Client: The target is phosphoribosyl-AMP cyclohydrolase from Candidatus Vidania fulgoroideae: MILRKFFWKKKIIPCIIKNNGRVIMQAWINKYCFFKTIYYNIIHFWSRSRKKIWIKGSTSLNFQIVKSISIDCDNDTFLINVKQINNICCHFIKKSCFNEIYKKNN

The starting minibinder is: SSEKLKEFVDDNAETLEEFYPYLNDDTKEALESFFEKVDNGDPSVTFDDLFKVIRAVMKDVKAAEKQ

Consultant: All structures and binding effects here are model predictions, so experiments might show something different.

Client: How would binding shift if the binder took on p.Glu14Asp + p.Tyr20Leu? Both sit in helix 1, with no known contacts because the starting design has no reliable pose.

Consultant: It would probably not shift. The model still cannot place the binder, so the starting design remains the parent sequence.

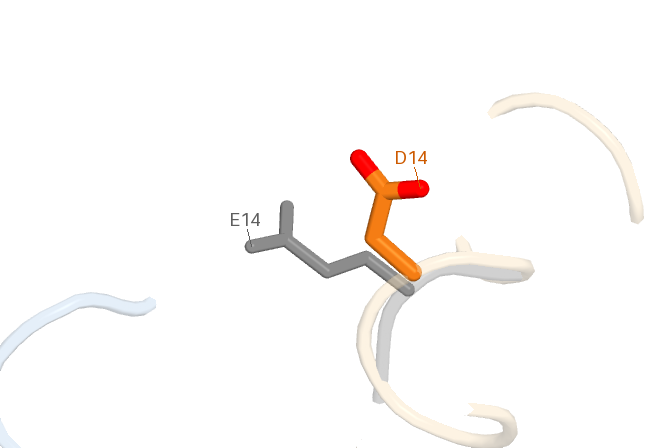
Close-up of p.Glu14Asp with no target residue near enough to draw; throughout the close-ups, old side chains are gray, new ones orange and target residues blue. Dashes in these pictures mark polar contacts in a single prediction; the text goes by what most predictions agree on, which may be fewer bonds.

Client: Does p.Leu16Ile + p.Glu18Thr, also in helix 1 and without known contacts, sacrifice binding strength?

Consultant: No, predicted strength is about the same. Docking remains uncertain, and the parent sequence stays.

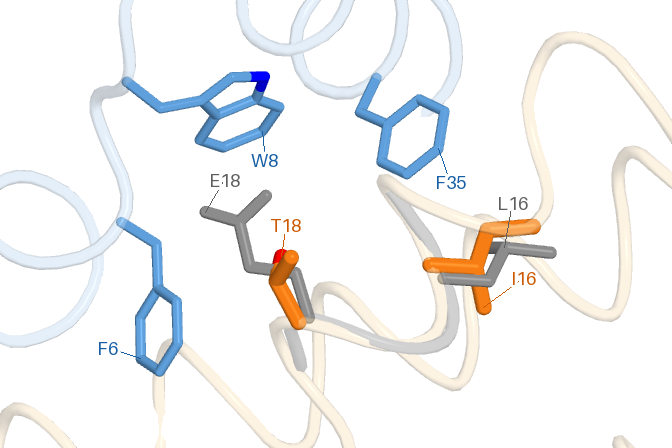
p.Leu16Ile + p.Glu18Thr with target Phe6, Trp8 and Phe35.

Client: Would p.Lys4Arg + p.Lys62Leu help or hurt? These lysines, in helices 1 and 3, have no assignable partners either.

Consultant: Help, the model predicts, and this becomes the parent sequence. A pose emerges: binder Arg4 hydrogen-bonds to the backbone of target Ile71 and Asp72, while Leu62 rests against target Tyr39 and Tyr40. Leucine plausibly suits those rings better than a charged lysine, though either mutation could be responsible.

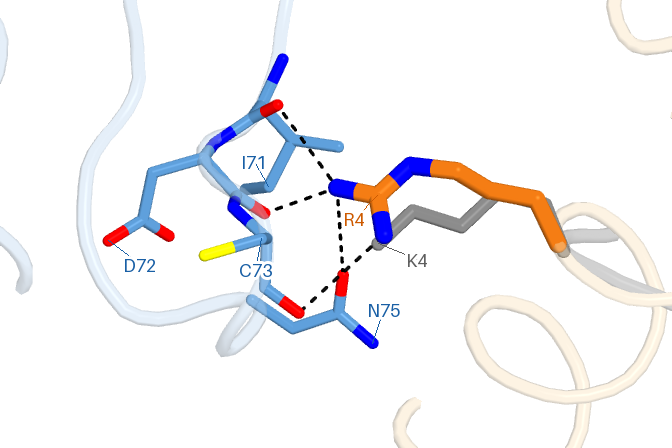
p.Lys4Arg with target Ile71, Asp72, Cys73 and Asn75.

Client: How would binding shift with p.Glu18Lys + p.Leu62Met? Binder Glu18 forms a salt bridge with target Lys10, and Leu62 contacts the two tyrosines.

Consultant: It would likely weaken, and the pose becomes uncertain, so both are dropped. Lys18 might repel target Lys10, or flexible methionine might fit the tyrosines less snugly.

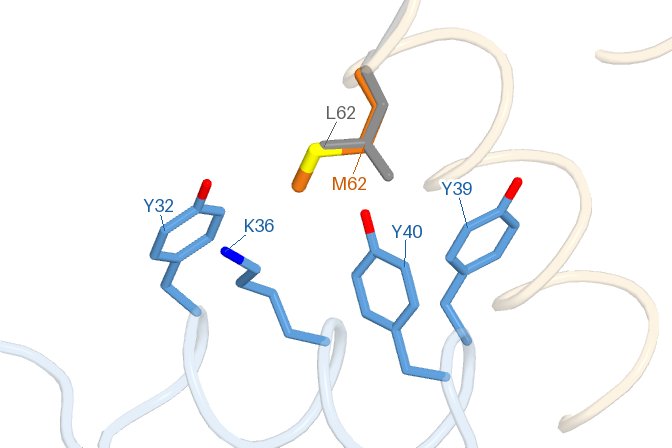
p.Leu62Met with target Tyr32, Lys36, Tyr39 and Tyr40.

Client: Does p.Phe8Val + p.Glu18Ile sacrifice strength? In helix 1, Phe8 lies against target Phe34, Ile71 and Phe78, and Glu18 pairs with target Lys10.

Consultant: No, predicted strength improves, and both are kept. The binder repositions, with Val8 only grazing target Ile71 and Asn75, and Ile18 meeting target Phe6 and Phe7. Binder Asp11, Asn12 and Glu65 gain contacts with target Lys31, Phe35 and Met1, respectively. Less bulk at 8 or a nonpolar side chain at 18 may favor this seating.

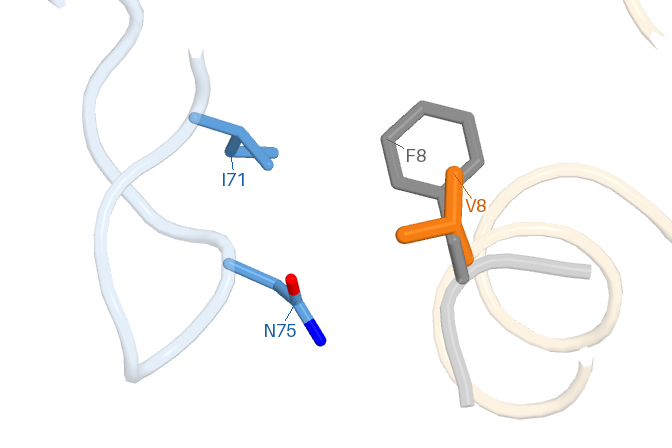
p.Phe8Val with target Ile71 and Asn75.

Client: Would p.Arg4Lys help or hurt? Binder Arg4 now hydrogen-bonds to target Asn75 and the Asp72 backbone.

Consultant: Help, by prediction, so lysine returns to the parent sequence. It retains both bonds and adds the backbone of target Cys73. Binder Glu7 also bonds to target Asn75, although Asp11 loses its salt bridge. Lysine's compact charged tip may fit this loop better.

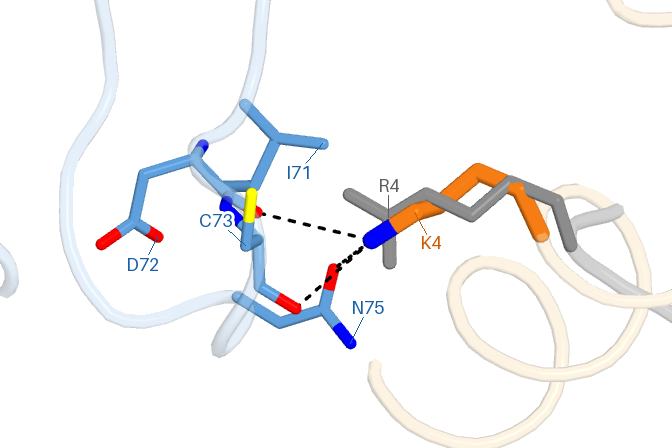
p.Arg4Lys with target Ile71, Asp72, Cys73 and Asn75.

Client: How would binding shift with p.Glu7Asp + p.Tyr22Gln? In helix 1, Glu7 bonds to target Asn75 and Tyr22 covers target Leu3.

Consultant: It would likely weaken sharply, so neither is kept. Asp7 hardly reaches target Asn75, and Gln22 finds no stable partner. Binder Glu14 and Glu65 also lose contacts with target Lys10 and Leu3. The shorter acid, the missing ring or both could be the cause.

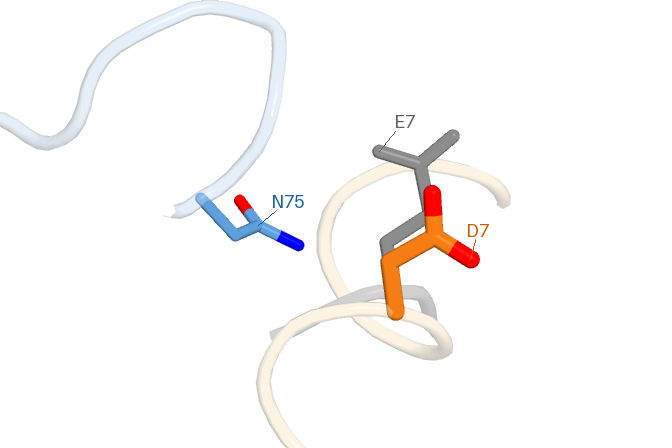
p.Glu7Asp with target Asn75.

Client: Does p.Ile54Leu sacrifice strength? Ile54, in helix 3, nestles against target Phe35 and Ile38.

Consultant: Yes, a great deal of predicted strength goes, along with any dependable pose, and isoleucine stays. Leucine is equally large and nonpolar, so the position of the branch probably matters.

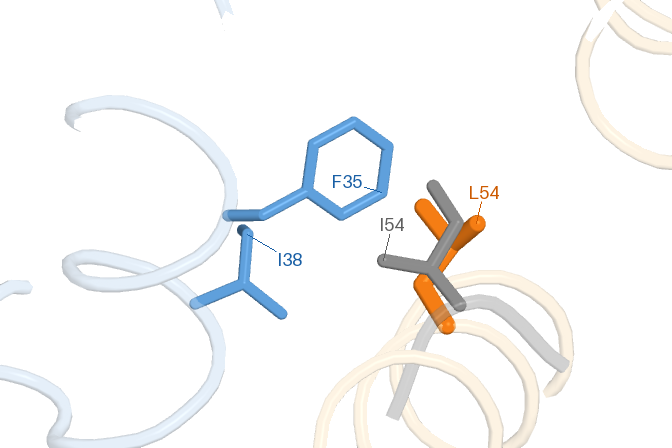
p.Ile54Leu with target Phe35 and Ile38.

Client: Would p.Phe19Trp + p.Arg55Glu help or hurt? Phe19, in helix 1, touches target Leu3, Phe7, Tyr32 and Phe35. Arg55, in helix 3, lies along target Ile38 and Tyr39 and bonds to the Ile38 backbone.

Consultant: Hurt badly, in the model, which no longer settles on a pose. Both are dropped. Tryptophan may overcrowd the aromatic cluster, and glutamate cannot donate arginine's hydrogen bond, but their effects are not separated.

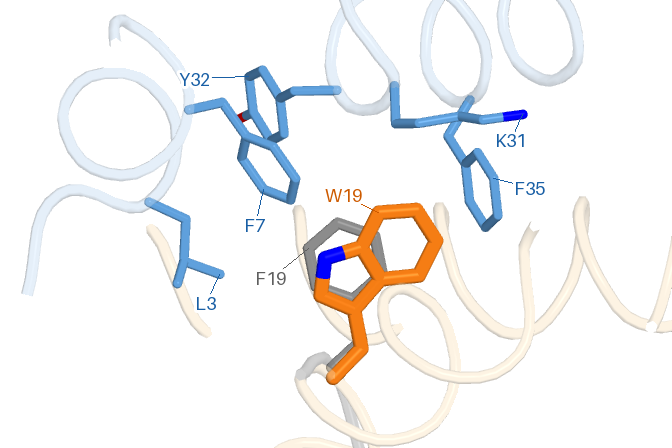
p.Phe19Trp with target Leu3, Phe7, Lys31, Tyr32 and Phe35.

Client: How would binding shift with p.Glu32Asp + p.Phe35Arg? Both are in the binder's helix 2, without lasting target contacts.

Consultant: It would probably strengthen, and both join the parent sequence. Neither new residue engages the target. Binder Asp11 regains its salt bridge with target Lys31, and Val57 meets target Phe35 as Asn12 leaves it. The effect seems indirect, and the contacts do not establish its cause.

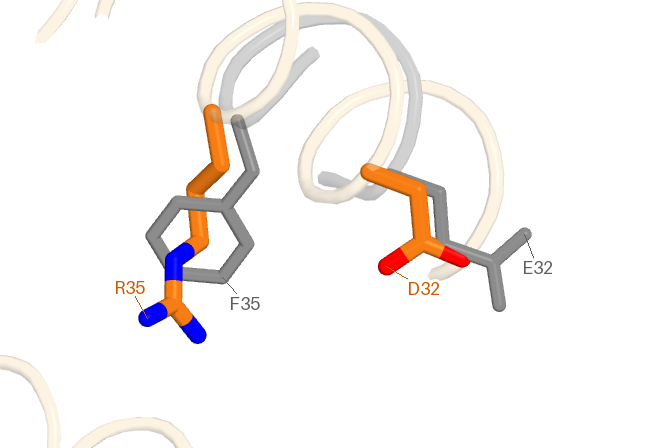
p.Glu32Asp + p.Phe35Arg, with no target residue near enough to draw.

Client: Does p.Lys4Gln sacrifice strength? Binder Lys4 bonds to target Asn75 and the backbone of Asp72 and Cys73.

Consultant: Yes, predicted strength falls steeply, so lysine stays. Gln4 keeps two bonds but misses target Cys73. Helix 1 gains some packing elsewhere, while binder Tyr22, Val57 and Met58 lose target Met1, Phe35 and Lys36, respectively. The loop probably favors a positive charge, with lysine fitting better than arginine.

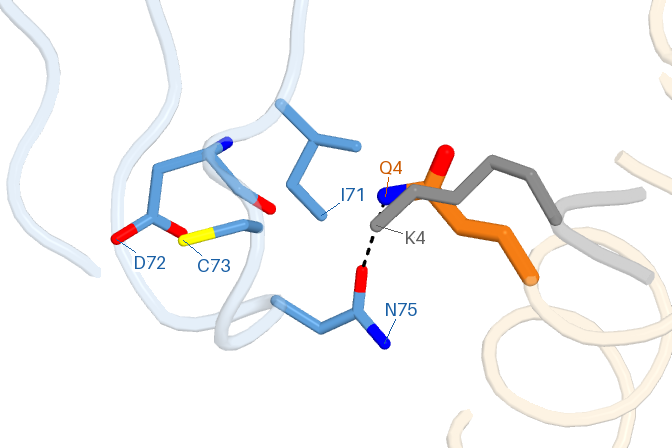
p.Lys4Gln with target Ile71, Asp72, Cys73 and Asn75.

Client: Would p.Tyr22Met + p.Ile54Leu help or hurt? Binder Tyr22 covers target Met1 and Leu3, and Ile54 contacts target Phe35 and Ile38.

Consultant: Hurt greatly, the model predicts, leaving no trustworthy pose, and both are discarded. Leu54 alone was already costly, so this says little about Met22.

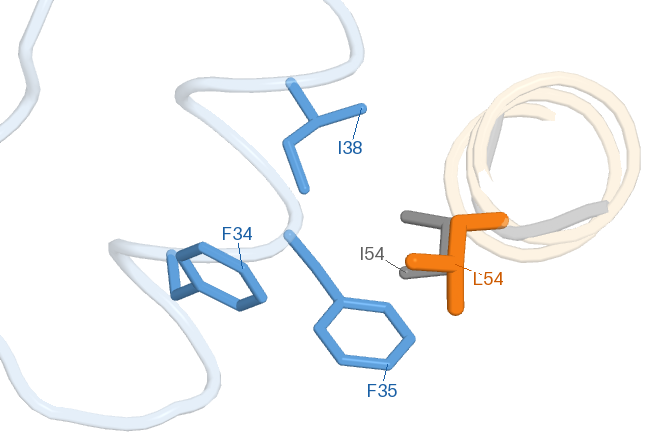
p.Ile54Leu with target Phe34, Phe35 and Ile38.

Client: How would binding shift with p.Leu16Met + p.Glu65Ala? Binder Leu16 touches target Phe35. Glu65, in helix 3, lies against target Leu3 and Tyr32, bonding to Tyr32 and the backbone of Leu3 and Arg4.

Consultant: It would likely weaken greatly, with docking uncertain, so the parent sequence stands. Alanine cannot make those side-chain hydrogen bonds, though Met16 may contribute too.

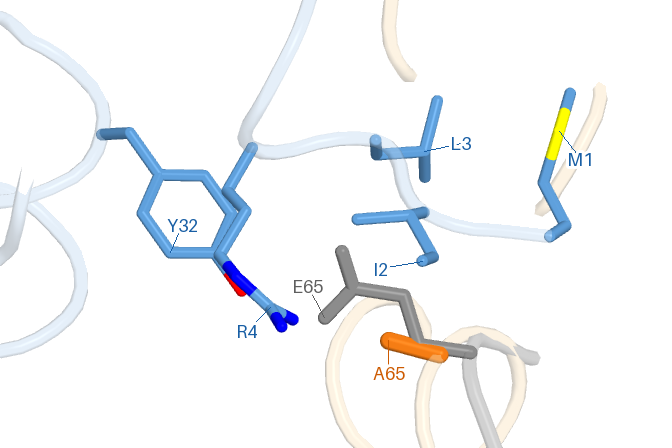
p.Glu65Ala with target Met1, Ile2, Leu3, Arg4 and Tyr32.

Client: Does p.Lys4Gln + p.Ile18Glu sacrifice strength? Binder Lys4 holds the target's Asp72 loop, and Ile18 touches target Phe7.

Consultant: Yes, the predicted loss is large, and neither is kept. Gln4 again misses target Cys73. Glu18 touches target Phe6 and bonds to target Tyr32, while binder Thr15 and Phe19 lose target Phe7 amid other rearrangements. Gln4 could explain the drop alone, leaving Glu18's share unclear.

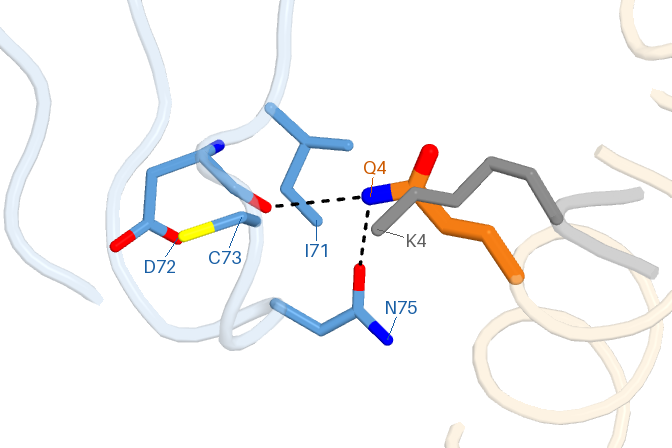
p.Lys4Gln with target Ile71, Asp72, Cys73 and Asn75.

Client: Would p.Ile54Met help or hurt? Binder Ile54 still sits against target Phe35 and Ile38.

Consultant: Hurt severely, by prediction, and the pose is lost, so isoleucine stays. Like leucine, methionine lacks a branch next to the backbone, suggesting that this spot needs isoleucine's particular shape.

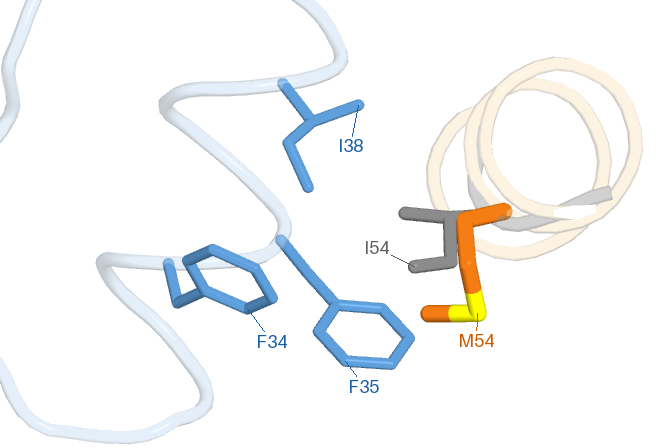
p.Ile54Met with target Phe34, Phe35 and Ile38.

Client: How would binding shift with p.Lys59Ile + p.Glu65Gln? In helix 3, Lys59 lies along target Tyr39, and Glu65 bonds to target Tyr32 and the backbone of Leu3 and Arg4.

Consultant: It would likely weaken sharply, with no convincing pose, and both are dropped. Neutral glutamine may accept those bonds less well, or isoleucine may fit the tyrosine poorly. Both replacements of Glu65 came with another mutation, so its importance remains an inference.

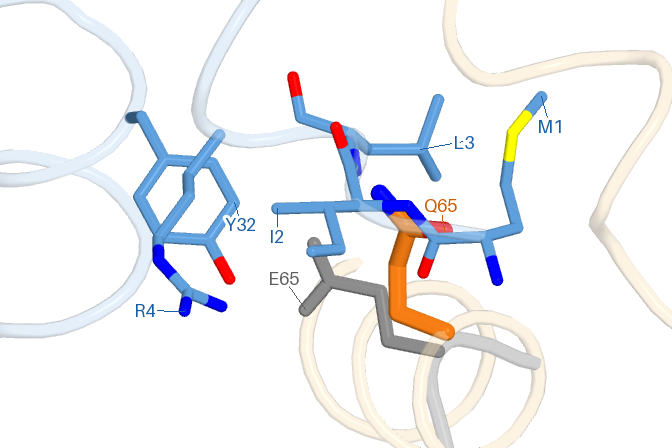
p.Glu65Gln with target Met1, Ile2, Leu3, Arg4 and Tyr32.

Client: Which design comes out best?

Consultant: The one carrying p.Phe8Val + p.Glu18Ile + p.Glu32Asp + p.Phe35Arg + p.Lys62Leu, with a confidently modelled interface and far better predicted binding than the start: SSEKLKEVVDDNAETLEIFYPYLNDDTKEALDSFREKVDNGDPSVTFDDLFKVIRAVMKDVLAAEKQ

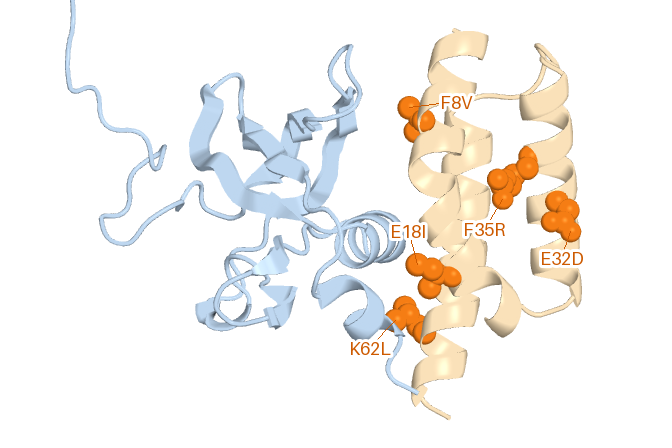
The final complex, with the target pale blue, the binder pale orange and side chains that differ from the start as orange spheres.

Client: What does this target want from a binder?

Consultant: The predictions favor closely fitted nonpolar side chains on helices 1 and 3. Binder Phe19, Ile54 and Met58 surround target Phe35, Ile18 meets target Phe7, Tyr22 covers target Met1 and Leu3, and Leu62 lies on target Tyr39 and Tyr40.

Around that core, they favor polar anchors: binder Lys4 and Glu7 at the target's Asp72 to Asn75 loop, Asp11 and Glu14 opposite target Lys31 and Lys10, Arg55 donating to the target's Ile38 backbone, and Glu65 accepting bonds near its N-terminus.

The clearest preferences, from single mutations, are lysine at binder position 4 and isoleucine at 54. Avoid glutamine at the first and leucine or methionine at the second. Paired mutations also caution against shortening Glu7, enlarging Phe19, losing the ring at 22, reversing the charge at 55 or neutralizing Glu65.